Fitting a Minibinder to a Phytoene/Squalene Synthase Family Protein

A surface that mixes oily and charged side chains poses a double problem: a binder has to cover the hydrocarbon while leaving the charges with water or suitable partners. The target here, a phytoene/squalene synthase family protein from Flavobacteriales, offered such a surface, built mostly from helices. The binder was a helical minibinder of 77 residues. All structures and outcomes below were predicted by computation, with no measurement of affinity behind them.

Target sequence: MKEIFDIVSYRSSEITTKLYSTSFSLGIKALDRELHKPIYAIYGFVRLADEIVDTFHNFDKETLLSKFKHDTHESIKDKISLNPILNSFQDVVNSYNIDLDLVDTF

Starting binder sequence: SKERSFSIKILSIKAILILAENHPGQAEKFYNLLKQQFKEFKEENEDDDEDDKEFLKIMDEALEELKELIEKRKKKR

A model of the two together, with the target as the first chain:
Amino acid sequence: MKEIFDIVSYRSSEITTKLYSTSFSLGIKALDRELHKPIYAIYGFVRLADEIVDTFHNFDKETLLSKFKHDTHESIKDKISLNPILNSFQDVVNSYNIDLDLVDTF
Amino acid sequence: SKERSFSIKILSIKAILILAENHPGQAEKFYNLLKQQFKEFKEENEDDDEDDKEFLKIMDEALEELKELIEKRKKKR
Repeated sequence: MKEIFDIVSYRSSEITTKLYSTSFSLGIKALDRELHKPIYAIYGFVRLADEIVDTFHNFDKETLLSKFKHDTHESIKDKISLNPILNSFQDVVNSYNIDLDLVDTF
Repeated sequence: SKERSFSIKILSIKAILILAENHPGQAEKFYNLLKQQFKEFKEENEDDDEDDKEFLKIMDEALEELKELIEKRKKKR
């Protein structure tokens, strides 16, 4: 069921956000509950992308980043990704009609 | 490269601004969120790196946009 997978996706983004930043996670809680999931999805995406660029030194960063960029664009087009972080991110992008030009700056 | 990392962070700031535009009643809370993130970035990155300066500039611009959104909401009342 895609509905359950979307729940898993947003929970994965929340976990990612909380593990990488306690202070930002506390700041999110000050917003209304309806905004928690969208913000977690955005931040989880940014954090995963940032790890590829700045942290995964023992891996082929260029290949990982290229695949991540490709998968991001495909997820927005397809309105799904099997990567939970990308799946929640695409849901926010598509729900708020976030300009693809902003995604292309990446 | 650090430029790719900053582009990704810039995307997040712009996405947050779009969320704030869709939820103008929360504009002050969005402002406080980005202001805290800006403060933490400055404390962790005290170097005069050109990429850090560009990101801080973009953070400042985002905070100004949120201030304008807050002021517009007050004027509608």

The binder met the target with its first two helices and the adjoining loops. Each new design was made by mutating the best design so far and was then compared with it.

The first design carried Q37M, in the binder's second helix, and the modelled interface improved. Gln37 had rested against target Phe24, whereas methionine reached both Phe24 and Tyr43. A flexible, nonpolar side chain probably suited these rings better than an amide did. Nearby, binder Glu40 moved its hydrogen bond from target Ser23 to Ser21. This became the best design so far.

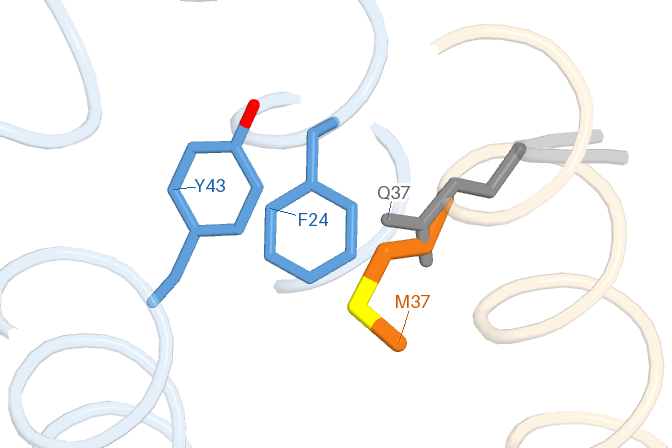
Q37M beside target Phe24 and Tyr43, with the old side chain gray, the new one orange and target residues blue. Dashes in these pictures mark polar contacts in a single prediction; a bond that most other predictions lack is treated as absent in the text.

L11G, S12D and K14I, together in the first helix, ranked far lower. No reliable bound structure emerged. Binder Leu11 had lain against target Phe45, Leu102 and Val103, Ser12 against Val46, and Lys14 against Leu102. Glycine removes packing and can loosen a helix, while aspartate brings charge to a nonpolar neighbor, but the blame could not be divided among the mutations.

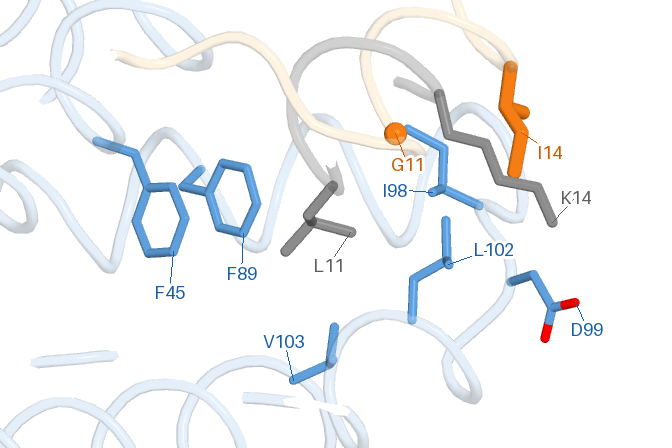
L11G and K14I laid onto the earlier design's pose, near target Phe45, Phe89, Leu102 and Val103.

With K9D, also in the first helix, the modelled interface deteriorated sharply. Binder Lys9 had only grazed target Val46 and Asp50, but its replacement set a negative charge close to Asp50. Repulsion was the likely cause, and binder Phe30 and Met37 also lost some packing. Even a residue with little direct contact can matter through its charge.

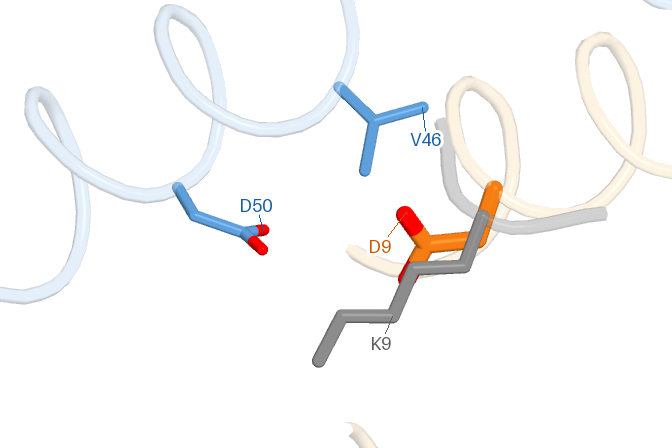
K9D with target Val46 and Asp50.

L19F, near the end of the first helix, was predicted to be harmless. Leucine had touched target Pro38, Ile42 and Tyr96, and the larger ring added Leu35, Ile39 and Val92. However, binder Ala15 lost target Ile42 and binder Ile18 lost target Ile98. Gains and losses apparently cancelled, and leucine stayed.

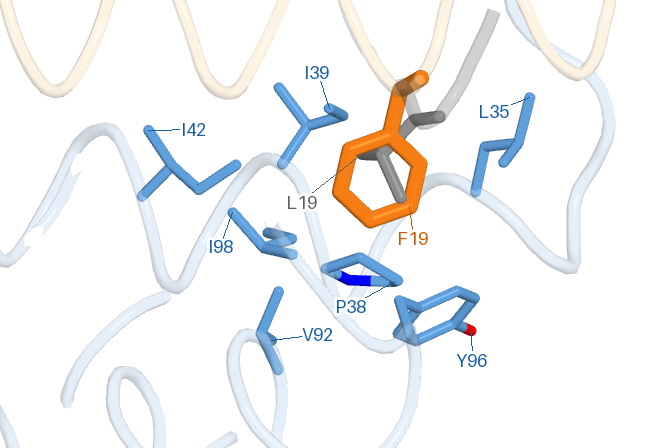
L19F among target Leu35, Pro38, Ile39, Ile42, Val92, Tyr96 and Ile98.

A design combining R4Q, K9Y and F30Y ranked much lower. In the binder's opening loop, Gln4 gave up arginine's salt bridge to target Glu62, while Tyr9 settled against target Val46. In the second helix, Tyr30 kept phenylalanine's partners, target Leu31, Leu35 and Ile39, but brought a hydroxyl to that oily patch. Binder His23 also lost its hydrogen bonds. Any of these changes might have contributed.

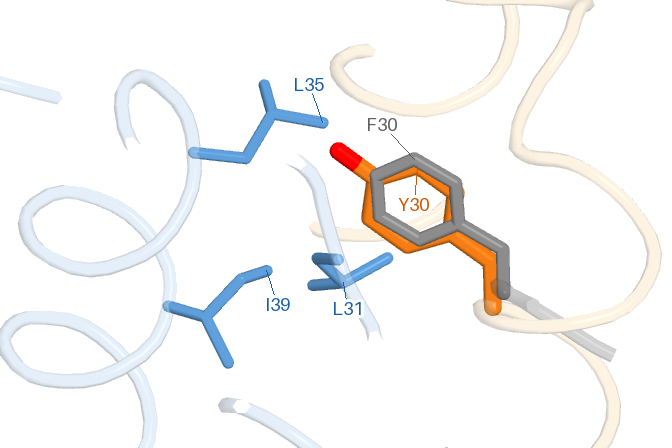
F30Y with target Leu31, Leu35 and Ile39.

R4Q with H23L and K29R was predicted to be very harmful, leaving no dependable pose. Besides the Arg4 salt bridge, this design removed the hydrogen bonds from His23, in the loop between the binder's first two helices, to target Glu34 and Tyr96. It also replaced binder Lys29, which had bonded to the backbone of target Ala30. Losing several polar contacts at once may have been too costly.

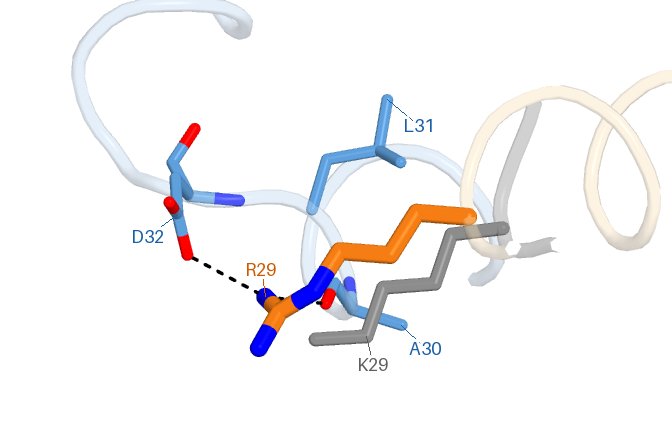
K29R near target Ala30, Leu31 and Asp32.

When H23F was tried alone, the modelled interface deteriorated. Phenylalanine lay against target Glu34, Leu35 and Tyr96, so a ring still fitted. It had no nitrogens, however, to make histidine's hydrogen bonds with Glu34 and Tyr96. The comparison suggested that this loop position benefited from polar atoms as well as shape.

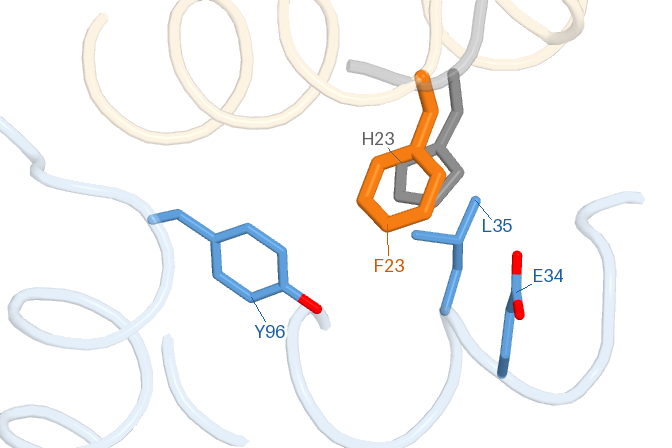
H23F with target Glu34, Leu35 and Tyr96.

K14I, L33H and M37L together ranked far lower, and the binder could not be placed with confidence. Lys14 had touched target Leu102. In the second helix, Leu33 had nestled among target Phe24, Gly27, Ile28, Leu31 and Ile39, with Met37 against target Phe24 and Tyr43. A polar histidine in that hydrophobic setting was a plausible culprit, although its effect was not isolated.

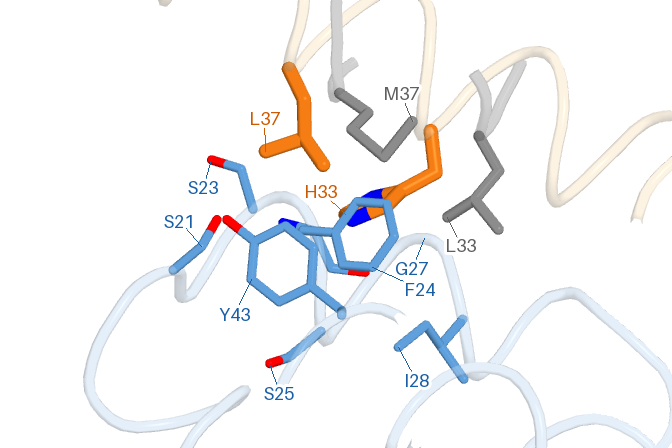
L33H and M37L laid onto the earlier design's pose, near target Phe24, Gly27, Ile28 and Tyr43.

S7P left the ranking essentially unchanged. Binder Ser7 had packed against target Phe106, whereas proline only brushed Thr105 and Phe106, and binder Ser1 gained a hydrogen bond to target Asp54. Proline is often tolerated at the beginning of a helix, which may explain its mildness here. Serine was retained.

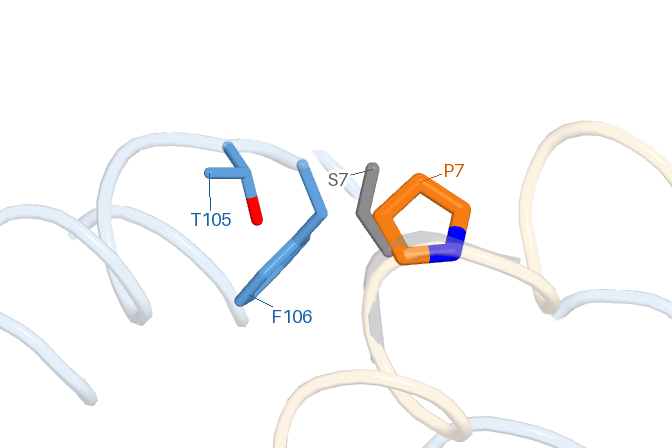
S7P beside target Thr105 and Phe106.

The modelled interface held steady under L11D, L19A and M37F. Binder Asp11 lost target Phe45 and Val103 but touched Leu100 and Leu102, and binder Ala19 kept only target Tyr96. Phe37 held on to target Phe24 while exchanging Tyr43 for Val46. Meanwhile binder Ile8 left target Phe106 and gained Phe45, Phe68 and Lys69. This repacking may have compensated, though the contacts did not fully explain why an aspartate was tolerated. The mutations were not kept.

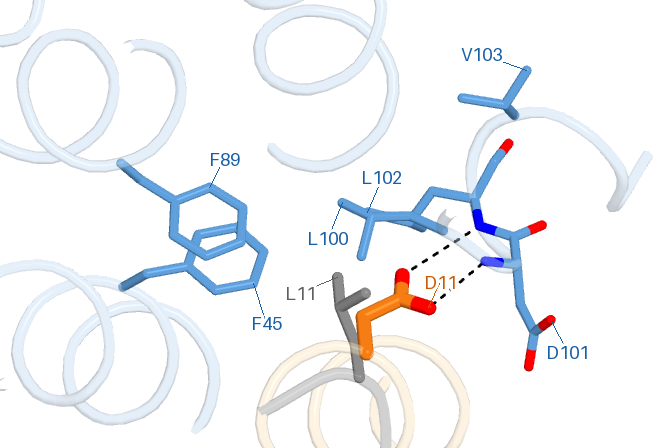
L11D near target Phe45, Phe89, Leu100, Asp101, Leu102 and Val103.

The single mutation A15K was predicted to be severely harmful, and no credible pose remained. Binder Ala15, midway along the first helix, had pressed its methyl group against target Ile42. A long, charged lysine probably found neither room nor a partner for its charge on this nonpolar surface.

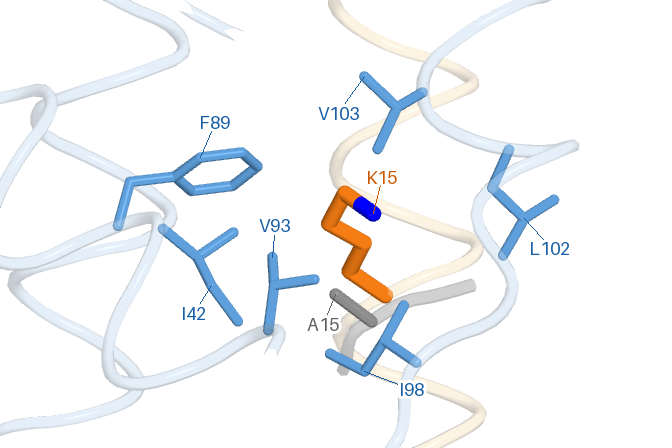
A15K near target Ile42, Phe89, Val93, Ile98, Leu102 and Val103.

K14Y, I16A and I18Y, all in the first helix, ranked much lower and gave no trustworthy bound structure. Binder Lys14, Ile16 and Ile18 had contacted target Leu102, Ile42 and Ile98, respectively. The tyrosines may have crowded the helix while alanine withdrew packing, but these effects could not be separated.

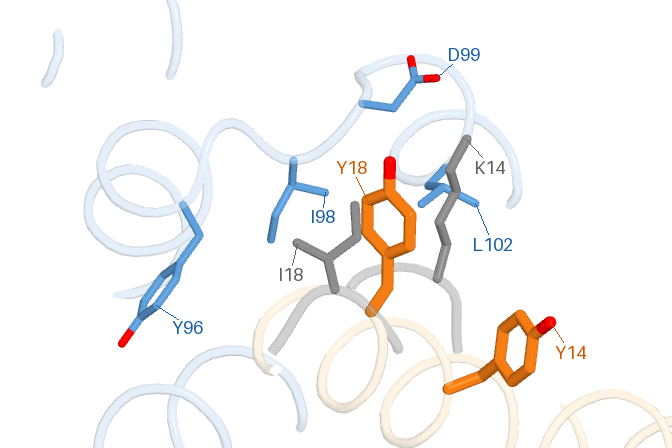
I18Y and K14Y with target Tyr96, Ile98, Asp99 and Leu102.

I8N caused the modelled interface to deteriorate. Near the start of the first helix, binder Ile8 had covered target Val46, Ala49 and Phe106. Asparagine kept the latter two and lost Val46. Its amide likely paid a price for leaving water without gaining a hydrogen bond to the target.

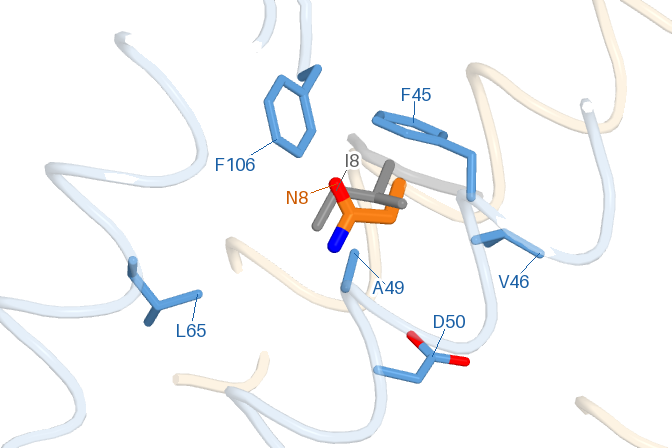
I8N among target Phe45, Val46, Ala49, Asp50, Leu65 and Phe106.

S5K, N22Q and Q26N together were predicted to be helpful. Binder Lys5 made no lasting contact, whereas serine had touched target Val53. At the end of the first helix, Asn22 had simply leaned on target Tyr96, and the longer Gln22 formed a hydrogen bond to its backbone. In the following loop, Asn26 kept glutamine's bond to the backbone of target Asp32, added one to its side chain, and gained packing on Leu31. Better amide reach was a plausible explanation, though no single mutation could be credited. All three were carried forward in the new best design so far.

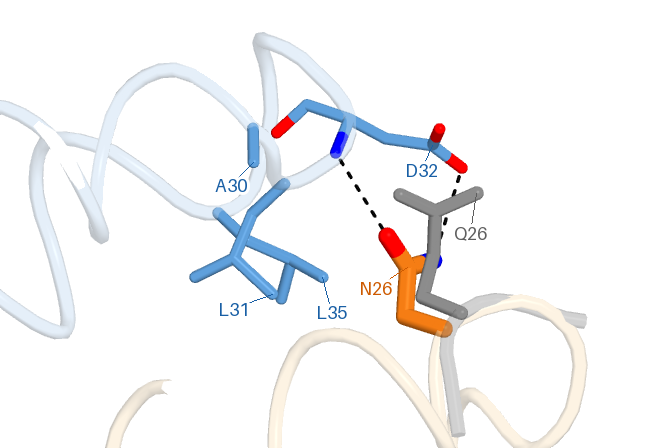
Q26N with target Ala30, Leu31, Asp32 and Leu35.

With A15G, L33K and E40L, the modelled interface deteriorated drastically and the pose became uncertain. Glycine removed the methyl group that had met target Ile42 and Ile98. Lysine brought charge to the place where binder Leu33 had packed against target Phe24, Gly27, Ile28 and Ile39. Leucine could not reproduce the hydrogen bonds from binder Glu40 to target Ser21 and Tyr43. Each was a possible source of harm.

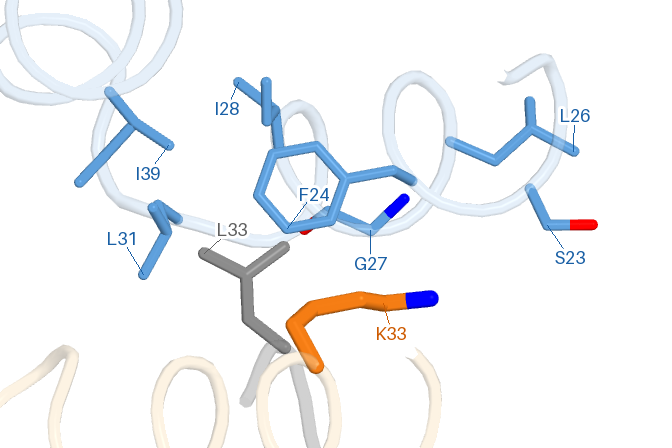
L33K laid onto the earlier design's pose, near target Phe24, Gly27, Ile28, Leu31 and Ile39.

The combination of K9I, Q36I and A62V ranked lower. Binder Lys9 had by now formed a salt bridge with target Asp50, despite lying near the target's positive Arg47. Isoleucine traded this for packing on target Val46, although binder Lys5 took up a bridge to Asp50. In the second helix, Ile36 kept glutamine's contacts with target Ser23 and Phe24, and position 62, in the third helix, still had no steady target contact. Losing Lys9 may have mattered, as may the loss of packing between binder Ala15 and target Ile42.

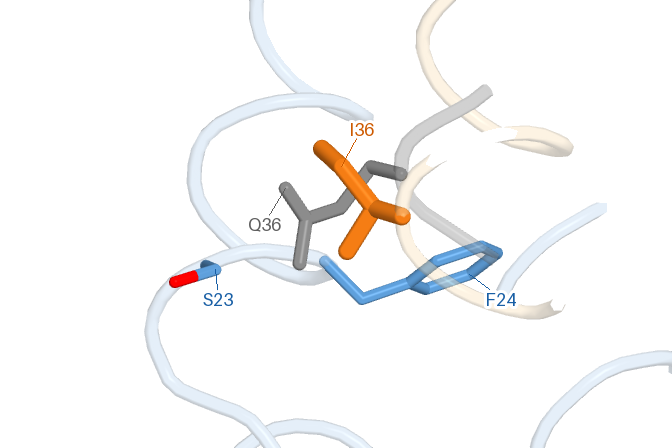
Q36I beside target Ser23 and Phe24.

K14E, A15S and K76S were predicted to be harmless as a group. Binder Glu14 touched target Leu102 just as lysine had, suggesting that the hydrocarbon stem mattered more there than the charge. Binder Ser15 kept target Ile42 but lost Ile98, and was presumably small enough to fit. Position 76, in the third helix, made no persistent contact before or after. These mutations were not adopted.

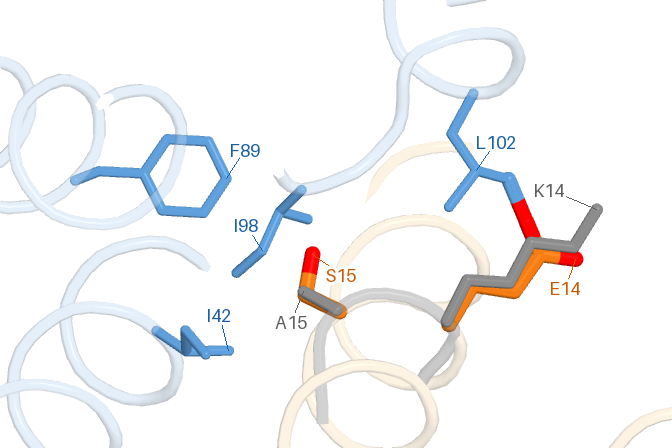
A15S and K14E with target Ile42, Phe89, Ile98 and Leu102.

The best design overall therefore carried S5K, N22Q, Q26N and Q37M. It ranked far higher than the starting binder, and its interface was predicted with confidence.

Final binder sequence: SKERKFSIKILSIKAILILAEQHPGNAEKFYNLLKQMFKEFKEENEDDDEDDKEFLKIMDEALEELKELIEKRKKKR

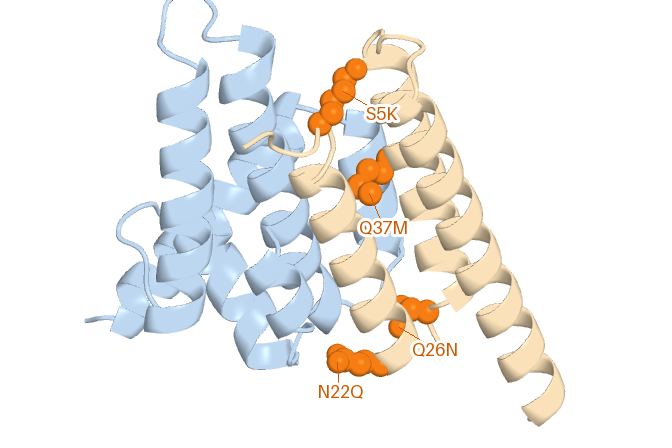
The whole final complex, with the target pale blue, the binder pale orange and side chains that differ from the start as orange spheres.

For this target, the predictions favored two helices with closely fitted nonpolar faces. On the binder's first helix, they favored a hydrophobic residue at position 8, against target Phe45, Val46, Ala49 and Phe106, and a small one at position 15, against target Ile42. Positions 11 and 19 also contributed packing but tolerated substitution in some designs. On the second helix, methionine was preferred to glutamine at position 37, beside target Phe24 and Tyr43. Binder Phe30 and Leu33 covered the oily patch around target Ile39, although neither was mutated alone.

Around this core, the predictions favored lysine at binder position 9 near target Asp50, histidine over phenylalanine at 23, and, as part of a joint change, Gln22 and Asn26 bonding to target Tyr96 and Asp32. They argued against a negative charge at position 9, a polar amide at 8 and a long, charged side chain at 15, and, less directly, against polar or charged replacements for Leu33.